# Nanobody replacements against the carrier domain of nonribosomal peptide synthetase 5

Target, carrier domain of nonribosomal peptide synthetase 5 from *Aspergillus fumigatus*: DLETDTQRVLAVIWADMLGRDLNQTPISPSDRFFELGGHSLLQIKVAQAISKRWNIRPLPLKQVIRHHSLQDLSLAIDELV

Starting nanobody (VHH), the first current lead: QVQLVESGGGLVQAGGSLRLSCAASERISNNYVMGWFRQAPGKEREFVAAIILSIGFTDYADSVKGRFTISRDNNKNTISLQMNSLKPEDTAVYYCAASKYRGPLLEEEDVDHWGQGTQVTVSS

Folding the sequences together gives this model.
Amino acid sequence: DLETDTQRVLAVIWADMLGRDLNQTPISPSDRFFELGGHSLLQIKVAQAISKRWNIRPLPLKQVIRHHSLQDLSLAIDELV
Amino acid sequence: QVQLVESGGGLVQAGGSLRLSCAASERISNNYVMGWFRQAPGKEREFVAAIILSIGFTDYADSVKGRFTISRDNNKNTISLQMNSLKPEDTAVYYCAASKYRGPLLEEEDVDHWGQGTQVTVSS
């Protein structure tokens, strides 16, 4: 189960980018973006969505690339907010 | 099979600069990450720098950040490592590495292709 509001919002962002229905195939805190079918061009779109959702500047591409699981990226986002 | 050939190593005094190049035998797909590792005598091979070819993102080991720059040449078959402000601690065999980008950056155990290595020696 998702543990924080940041994780829940990030899961929706990932699901949108991956074409995933969270009701049928939920995302867990330990899931990694590439394991779920992610790739480098989608990482850019995820960074853009994170930037827009939490008003983070500059674009957090480094955080998306360095933090592979939902929970790790969620923690990195919390540090930037 | 892709073959990687390093060049540009040599002997240089502390504070100096060198530029390493790594040429691939054939065009490398944009879905690769390429980069550099180094191994000093008696030490484990360590990550130095990487570039994700599809998006141009670069990352560096803390020990070289601000001094080394990784780049990709226009022909897309070559990457380079510009090494400035060299220290005796930078003395090592430098290896070019390439892997399909699978999320983790360039991890030693995931490398698909290694070069033969080029010696860099920095004298005090």
């Amino acid at each position: 189960d998702l543990e924080t509001d940041t994780q829940r919002v990030l899961a929706v962002i990932w699901a949108d980018m991956l074409g995933r229905d969270l009701n049928q195939t939920p995302i867990s805190p330990s899931d990694r973006f590439f394991e779920l079918g992610g790739h480098s061009l989608l990482q850019i779109k995820v960074a853009q969505a994170i930037s827009k959702r939490w008003n983070i500047r500059p674009l957090p591409l480094k955080q998306v690339i360095r933090h592979h699981s939902l929970q790790d990226l969620s923690l990195a986002i919390d540090e930037l907010v | 099979q892709v073959q990687l050939v390093e060049s540009g190593g040599g002997l240089v005094q502390a504070g100096g600069s060198l530029r390493l190049s790594c040429a691939a035998s054939e065009r490398i797909s944009n879905n690769y990450v390429m980069g550099w590792f180094r191994q000093a005598p008696g030490k484990e091979r360590e990550f130095v720098a990487a570039i994700i070819l599809s998006i141009g993102f670069t990352d560096y080991a803390d020990s070289v950040k601000g001094r080394f720059t990784i780049s990709r040449d226009n022909n897309k078959n070559t990457i380079s490592l510009q090494m400035n402000s060299l220290k005796p601690e930078d003395t090592a065999v430098y290896y070019c590495a390439a892997s399909k980008y699978r999320g983790p950056l360039l991890e030693e155990e995931d490398v698909d292709h290694w070069g033969q290595g080029t010696q860099v020696t920095v004298s005090s």

## The site

Every structure and every effect on binding described here was computed by a prediction model; none was measured at the bench. Residues are numbered sequentially along each chain as shown, not by an antibody numbering scheme.

The nanobody was modelled on a mostly helical face of the target. Ser40 of the target is the conserved serine that carries the phosphopantetheine arm in carrier domains. Around it lie greasy side chains (Phe34, Ile44, Ile65), the polar Gln43, the basic Lys62 and Arg66, and His68 in a loop.

In the starting model, two binder loops did most of the work. In CDR2, Ile52 packed against Ile65, Ser54 hydrogen-bonded to Ser40, Ile55 sat against Ser40 and Ile44, Phe57 covered Lys62 and Ile65, and Asp59 formed a salt bridge with Arg66. In CDR3, Tyr101 lay against Phe34, Ser40 and Gln43 and hydrogen-bonded to Gln43, while Pro104 rested on His68. The framework residue Lys65 of the binder sat near Lys62 of the target, a pairing of like charges.

## F57Y

This replacement added a hydroxyl group to the CDR2 ring that covered the target's Lys62 and Ile65. It was predicted to be tolerated, with no real change in affinity, and the current lead kept Phe57. Tyr57 held the same packing and gained a hydrogen bond to Arg66. The benefit of that bond may have been offset by the cost of burying a polar group.

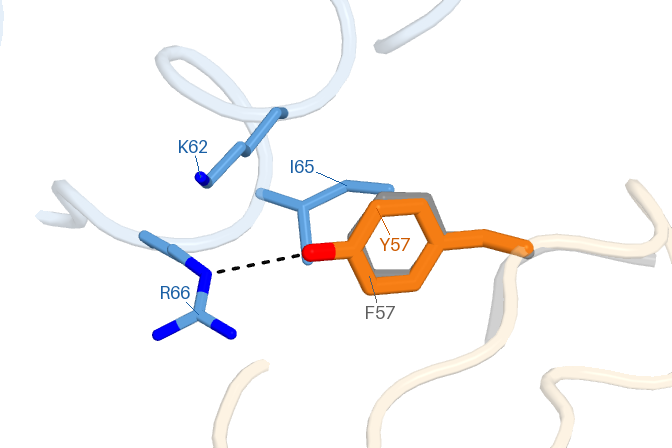
Close-up of F57Y with the old side chain in gray, the new one in orange and the target's Lys62, Ile65 and Arg66 in blue. Here and below, any dashes link polar atoms that lie close in one sampled model; the discussion ignores those that don't recur across predictions.

## I52L/Y101I

One replacement reshaped the CDR2 side chain resting on Ile65; the other exchanged the CDR3 tyrosine, with its contacts to Phe34, Ser40 and Gln43, for an aliphatic residue. Together they were computed to be unfavorable, and neither was kept. The model gave no dependable placement for the new side chains. Ile101 can offer neither an aromatic ring nor a hydrogen bond to Gln43, a likely part of the loss, though the pair leaves the share of I52L unknown.

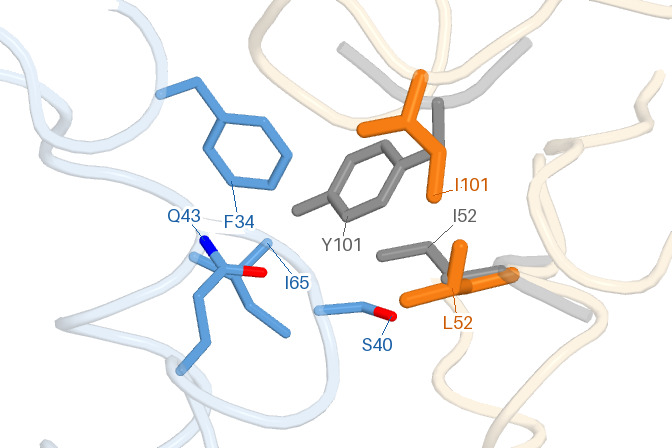
Close-up of I52L/Y101I, laid onto the earlier design's pose, with the target's Phe34, Ser40, Gln43 and Ile65.

## D59G/G103D

Asp59 made the salt bridge with the target's Arg66, and Gly103, in CDR3, lay at the fringe of Phe34, Ile65 and His68. This mutant removed the acid from the first position and placed one at the second. Predicted affinity decreased, so the current lead was unchanged. The new contacts could not be read with confidence. Glycine has no side chain with which to pair with Arg66, which probably hurt; whether Asp103 did harm of its own was not separated.

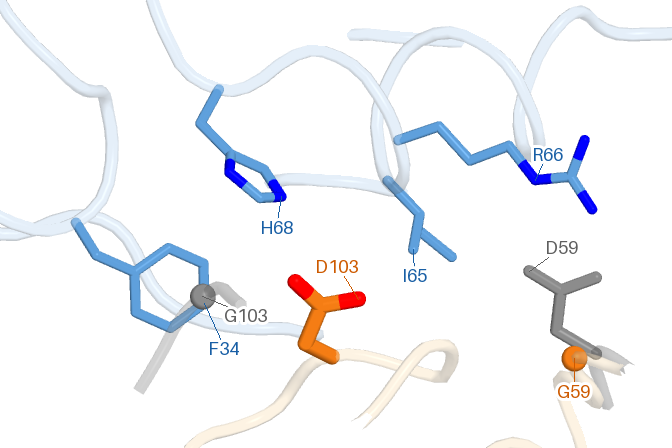
Close-up of D59G/G103D, laid onto the earlier design's pose, with the target's Phe34, Ile65, Arg66 and His68.

## F57W

Here the Phe57 ring, set against Lys62 and Ile65, gave way to the larger double ring of tryptophan. The outcome was a predicted loss, and Phe57 stayed. No trustworthy pose emerged for Trp57. Since a tyrosine had been accommodated at this position, the extra bulk is a more likely culprit than aromatic character.

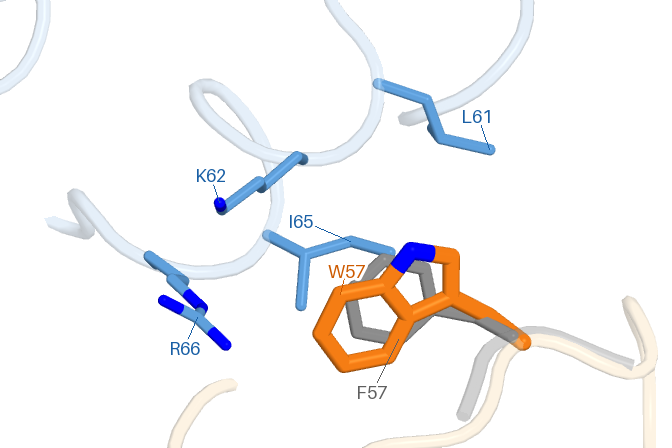
Close-up of F57W with the target's Leu61, Lys62, Ile65 and Arg66.

## F57K

This mutant put a flexible, positively charged chain where Phe57 had packed on Lys62 and Ile65. It was predicted to weaken binding and was not carried forward. The position of Lys57 remained uncertain in the model. A positive charge close to the target's own Lys62 and Arg66 would be expected to meet repulsion, and the ring was lost as well.

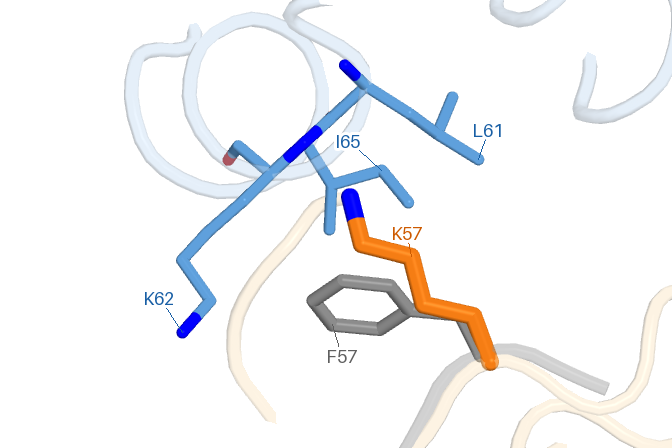
Close-up of F57K, laid onto the earlier design's pose, with the target's Leu61, Lys62 and Ile65.

## Y101N/R102Y

Tyr101 supplied packing on Phe34, Ser40 and Gln43 plus the hydrogen bond to Gln43; its neighbor Arg102 only grazed Phe34. The mutant placed a small polar residue at the first position and an aromatic one at the second. The combination was predicted to be damaging, and the current lead retained both original residues. Neither new side chain was placed reliably. Asn101 is polar but has no ring to cover Phe34, a plausible reason for the loss, while the effect of Tyr102 cannot be told apart.

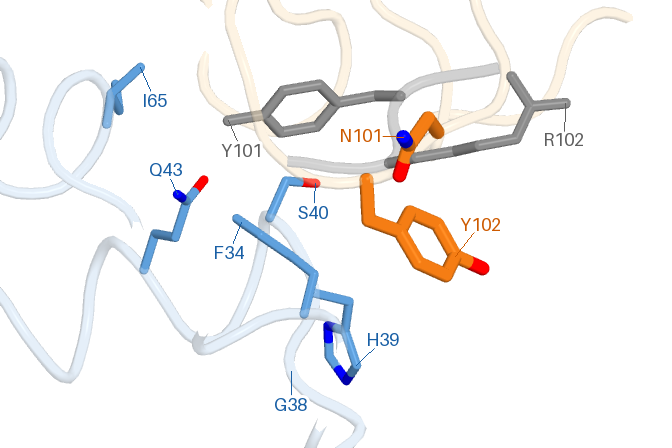
Close-up of Y101N/R102Y with the target's Phe34, Gly38, His39, Ser40, Gln43 and Ile65.

## F57V/G103S

Phe57, on Lys62 and Ile65, was cut back to a short branched side chain, and Gly103, at the edge of Phe34, Ile65 and His68, received a small polar one. Binding was predicted to weaken, and both replacements were dropped. The model did not commit to a pose for either. Valine covers less surface than phenylalanine, which may explain part of the result; the contribution of Ser103 is unresolved.

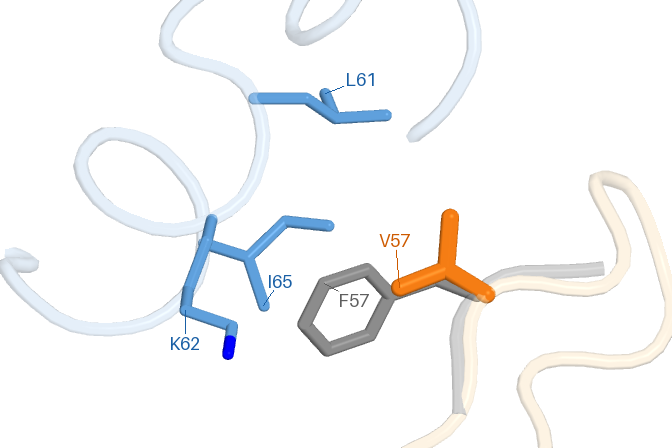
Close-up of F57V, laid onto the earlier design's pose, with the target's Leu61, Lys62 and Ile65.

## D59T

This single replacement exchanged the acid that paired with the target's Arg66 for a neutral, polar residue. It was computed to be unfavorable, and Asp59 remained in the current lead. Contacts for Thr59 were not resolved with confidence. Threonine can hydrogen-bond but carries no charge, so the salt bridge could not form, and that is the simplest explanation.

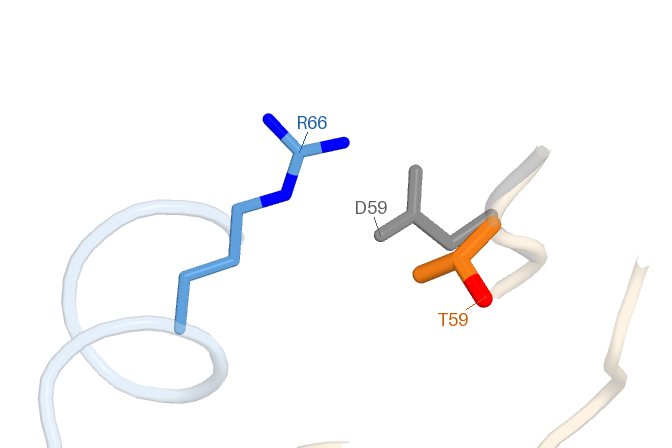
Close-up of D59T, laid onto the earlier design's pose, with the target's Arg66.

## G103R

Gly103 made only marginal contact with Phe34, Ile65 and His68. The replacement gave this tight spot in CDR3 a long, positively charged side chain. Predicted affinity fell, and glycine was retained. Where Arg103 would sit was unclear. Its bulk, in a place where the binder had no side chain at all, probably disturbed the fit.

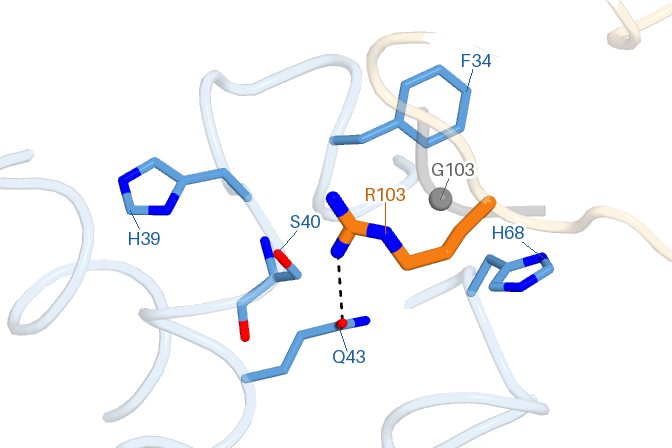
Close-up of G103R with the target's Phe34, His39, Ser40, Gln43 and His68.

## R102F/P104H

Arg102 brushed against Phe34, and Pro104 packed on His68. The mutant introduced an aromatic ring at the first position and a polar one at the second. The model returned a predicted loss, leaving the current lead as it was. Neither ring was given a firm position. The contacts do not explain the result, and the two replacements cannot be judged separately.

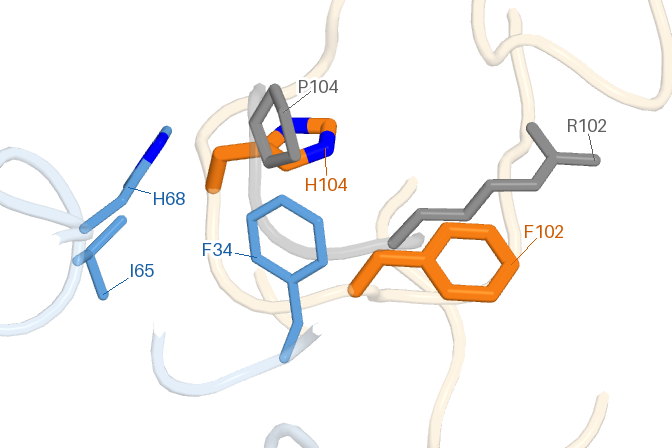
Close-up of R102F/P104H with the target's Phe34, Ile65 and His68.

## Y101W

Tyr101, which touched Phe34, Ser40 and Gln43 and hydrogen-bonded to Gln43, was exchanged for the bulkier tryptophan. This was predicted to be damaging, and Tyr101 was kept. The pose of Trp101 was too uncertain to interpret in detail. Tryptophan preserves an aromatic surface but is larger and lacks tyrosine's hydroxyl, so either size or the lost group could be responsible.

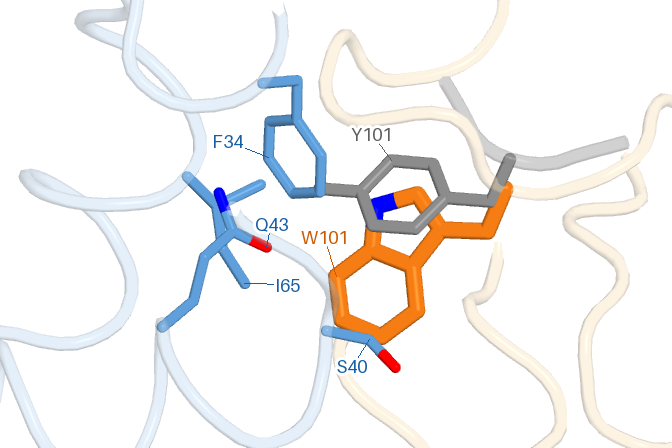
Close-up of Y101W with the target's Phe34, Ser40, Gln43 and Ile65.

## S99A

Ser99 lies in CDR3 but had no steady contact with the target; the replacement removed its hydroxyl. Predicted affinity was essentially unchanged, and the current lead kept serine. Ala99 made no steady contact either. Elsewhere, the binder's Lys65 no longer sat close to the target's Lys62, but easing that like-charge pairing brought no visible gain. A neutral result fits a side chain that does not take part in the interface.

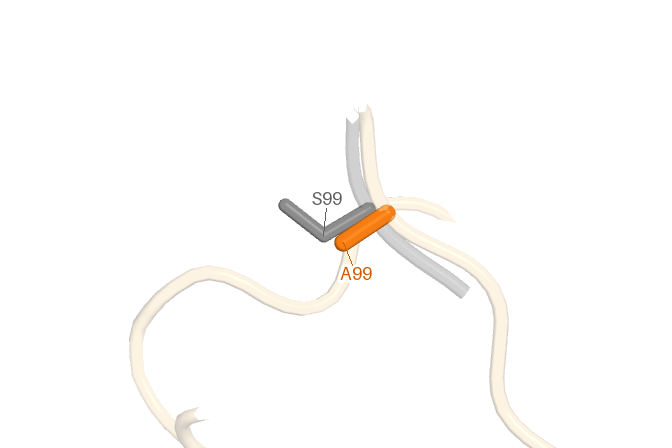
Close-up of S99A, with no target residue near enough to be drawn.

## S54T/F57L

Ser54 hydrogen-bonded to the target's Ser40, and Phe57 covered Lys62 and Ile65. The first replacement added a methyl group while keeping the hydroxyl; the second exchanged the ring for an aliphatic chain. The pair was predicted to weaken binding and was set aside. No reliable contacts could be assigned. Loss of the flat ring at position 57 is a reasonable suspect, but the pair does not show how much Thr54 mattered.

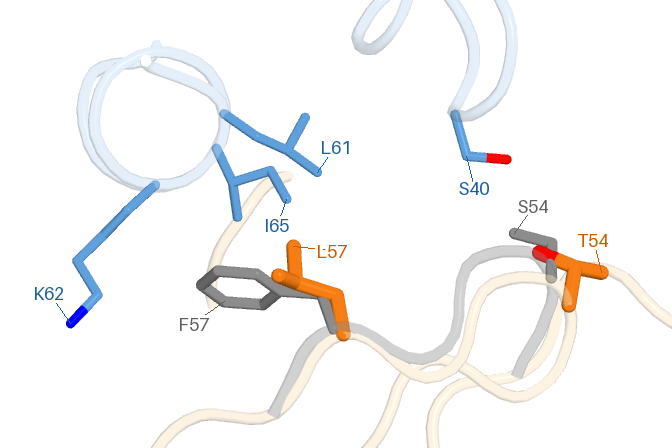
Close-up of S54T/F57L, laid onto the earlier design's pose, with the target's Ser40, Leu61, Lys62 and Ile65.

## S54E

This mutant changed Ser54 alone, replacing the short side chain that hydrogen-bonded to Ser40 with a longer, acidic one. It was predicted to be strongly advantageous, and Glu54 entered the current lead. The hydrogen bond to Ser40 was kept, and the new side chain also packed against Leu41. Greater length probably made the second contact possible, although one added contact does not fully account for so large a gain.

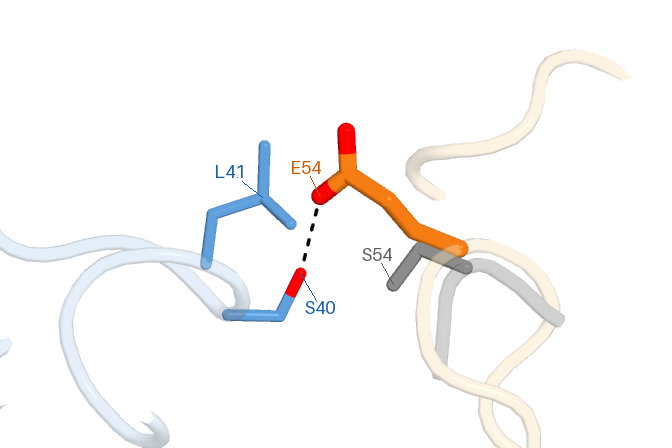
Close-up of S54E with the target's Ser40 and Leu41.

## I55L/Y101M

With Glu54 in place, this mutant altered the shape of the CDR2 side chain against Ser40 and Ile44, and exchanged Tyr101, on Phe34, Ser40 and Gln43, for a flexible, nonpolar residue. A large predicted loss followed, and neither replacement was adopted. The model could not fix the new contacts. Methionine lacks both the ring and the hydroxyl of tyrosine, which likely contributed; the part played by Leu55 is open.

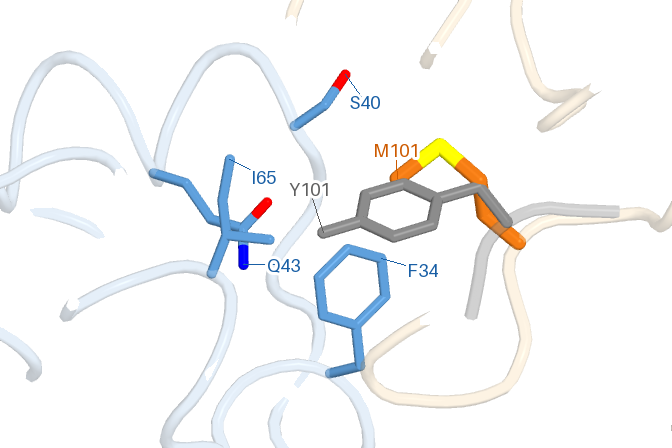
Close-up of Y101M from the I55L/Y101M mutant, laid onto the earlier design's pose, with the target's Phe34, Ser40, Gln43 and Ile65.

## I55M/P104L

Ile55 packed on Ser40 and Ile44, and Pro104 on His68. Both were replaced by more flexible nonpolar side chains. The mutant was computed to be highly unfavorable, so Ile55 and Pro104 stayed. Neither new residue had a settled pose. Since hydrophobic character was preserved at both positions, the loss of rigid, compact shape is a possible cause, but the pair does not reveal which position mattered more.

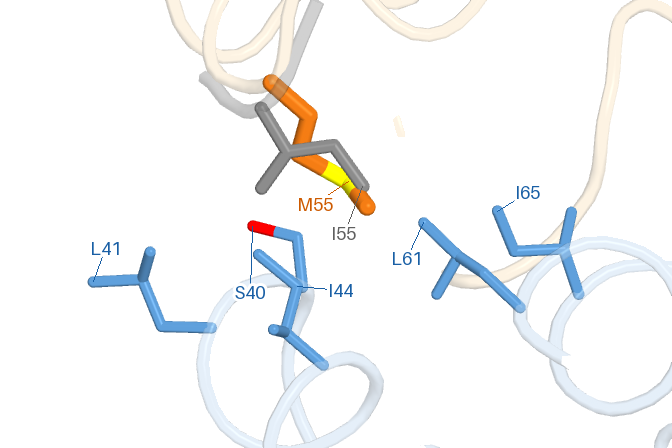
Close-up of I55M from the I55M/P104L mutant with the target's Ser40, Leu41, Ile44, Leu61 and Ile65.

## Y101L

Tyr101 was replaced on its own by leucine, which is greasy but has no ring and no hydroxyl to serve Phe34, Ser40 and Gln43. Predicted affinity decreased sharply, and the current lead held on to tyrosine. Leu101 was not placed with confidence. With no second replacement to share the blame, the loss belongs to this position, and it suggests that hydrophobicity alone is not enough there.

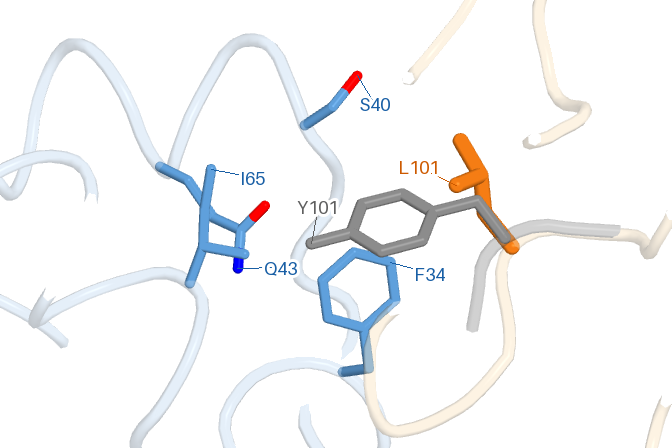
Close-up of Y101L, laid onto the earlier design's pose, with the target's Phe34, Ser40, Gln43 and Ile65.

## F57Y/D59E

In the lead carrying Glu54, Phe57 packed on Leu61 as well as Lys62 and Ile65, and Asp59 still paired with Arg66. This mutant added a hydroxyl to the ring and lengthened the acid by one carbon. The pair was predicted to strengthen binding, a plain gain, and both replacements joined Glu54 in the current lead. Tyr57 kept all three packing contacts and Glu59 kept the salt bridge, so the listed contacts do not explain the improvement. F57Y had been neutral alone in the starting design, but D59E was never tried by itself, so the credit stays with the pair.

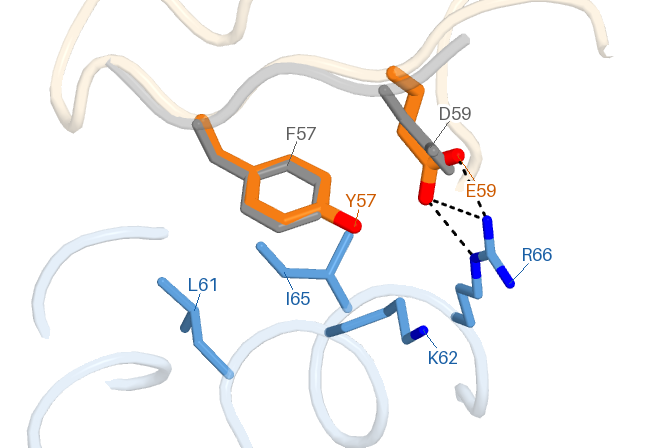
Close-up of F57Y/D59E with the target's Leu61, Lys62, Ile65 and Arg66.

## E54Y

Glu54, which hydrogen-bonded to Ser40 and packed on Leu41, was exchanged for a large aromatic residue with a hydroxyl. A severe predicted loss resulted, and Glu54 was retained. Tyr54 had no dependable pose. Tyrosine is both sizable and polar, so those traits alone do not seem to replace the slim, charged glutamate.

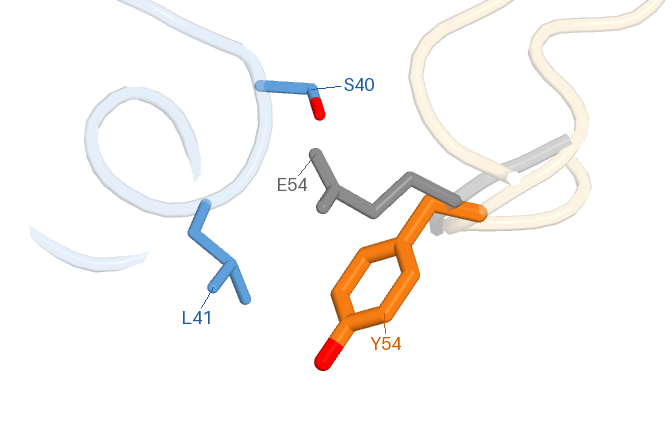
Close-up of E54Y with the target's Ser40 and Leu41.

## The final lead

The best design overall carried S54E/F57Y/D59E, and its predicted affinity was far above that of the starting nanobody. The model was only moderately confident in its interface.

Final nanobody: QVQLVESGGGLVQAGGSLRLSCAASERISNNYVMGWFRQAPGKEREFVAAIILEIGYTEYADSVKGRFTISRDNNKNTISLQMNSLKPEDTAVYYCAASKYRGPLLEEEDVDHWGQGTQVTVSS

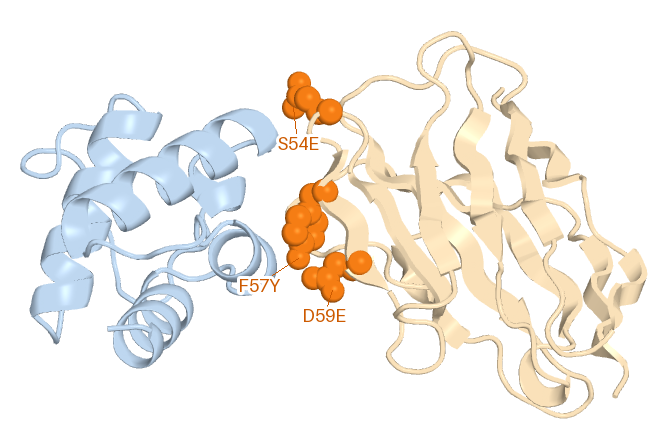
The whole final complex, target in pale blue and binder in pale orange, with the side chains that differ from the start as orange spheres.

## What this target wants from a binder

The predictions favor a CDR2 that combines acids with compact greasy surface. At position 54, they favor glutamate, which reached both Ser40 and Leu41; serine was weaker and tyrosine much worse, while threonine was seen only in a losing pair. At position 59, an acid is favored opposite Arg66. Neutral threonine lost on its own, and glycine lost in a pair. Glutamate appeared in a winning pair, so its advantage over aspartate is likely but unproven.

Position 57 favors a single aromatic ring over Leu61, Lys62 and Ile65. Phenylalanine and tyrosine both served, whereas tryptophan and lysine lost alone, and valine and leucine lost in pairs. Isoleucine at 52 and 55 is worth keeping against Ile65 and the Ser40, Leu41 and Ile44 surface, though the alternatives were tested only alongside other changes.

In CDR3, Tyr101 is the clearest requirement: a ring for Phe34 together with a hydrogen bond to Gln43. Tryptophan and leucine each failed alone in the predictions, and mutants containing isoleucine, asparagine or methionine there also lost. Gly103 is best left without a side chain. Arginine was unfavorable there, aspartate and serine were in losing pairs, and the final model showed the glycine backbone hydrogen-bonding to His68. Pro104 on His68 also looks worth keeping, with less certainty. Position 102 remains unsettled, and position 99 appears free to vary, at least to alanine.

The things to avoid are added positive charge near Lys62 and Arg66, oversized rings at 57 and 101, and flexible aliphatic chains in place of Tyr101. The binder's own Lys65, close to Arg66 in the final model, is a like-charge neighbor that was never replaced, so its cost is unknown.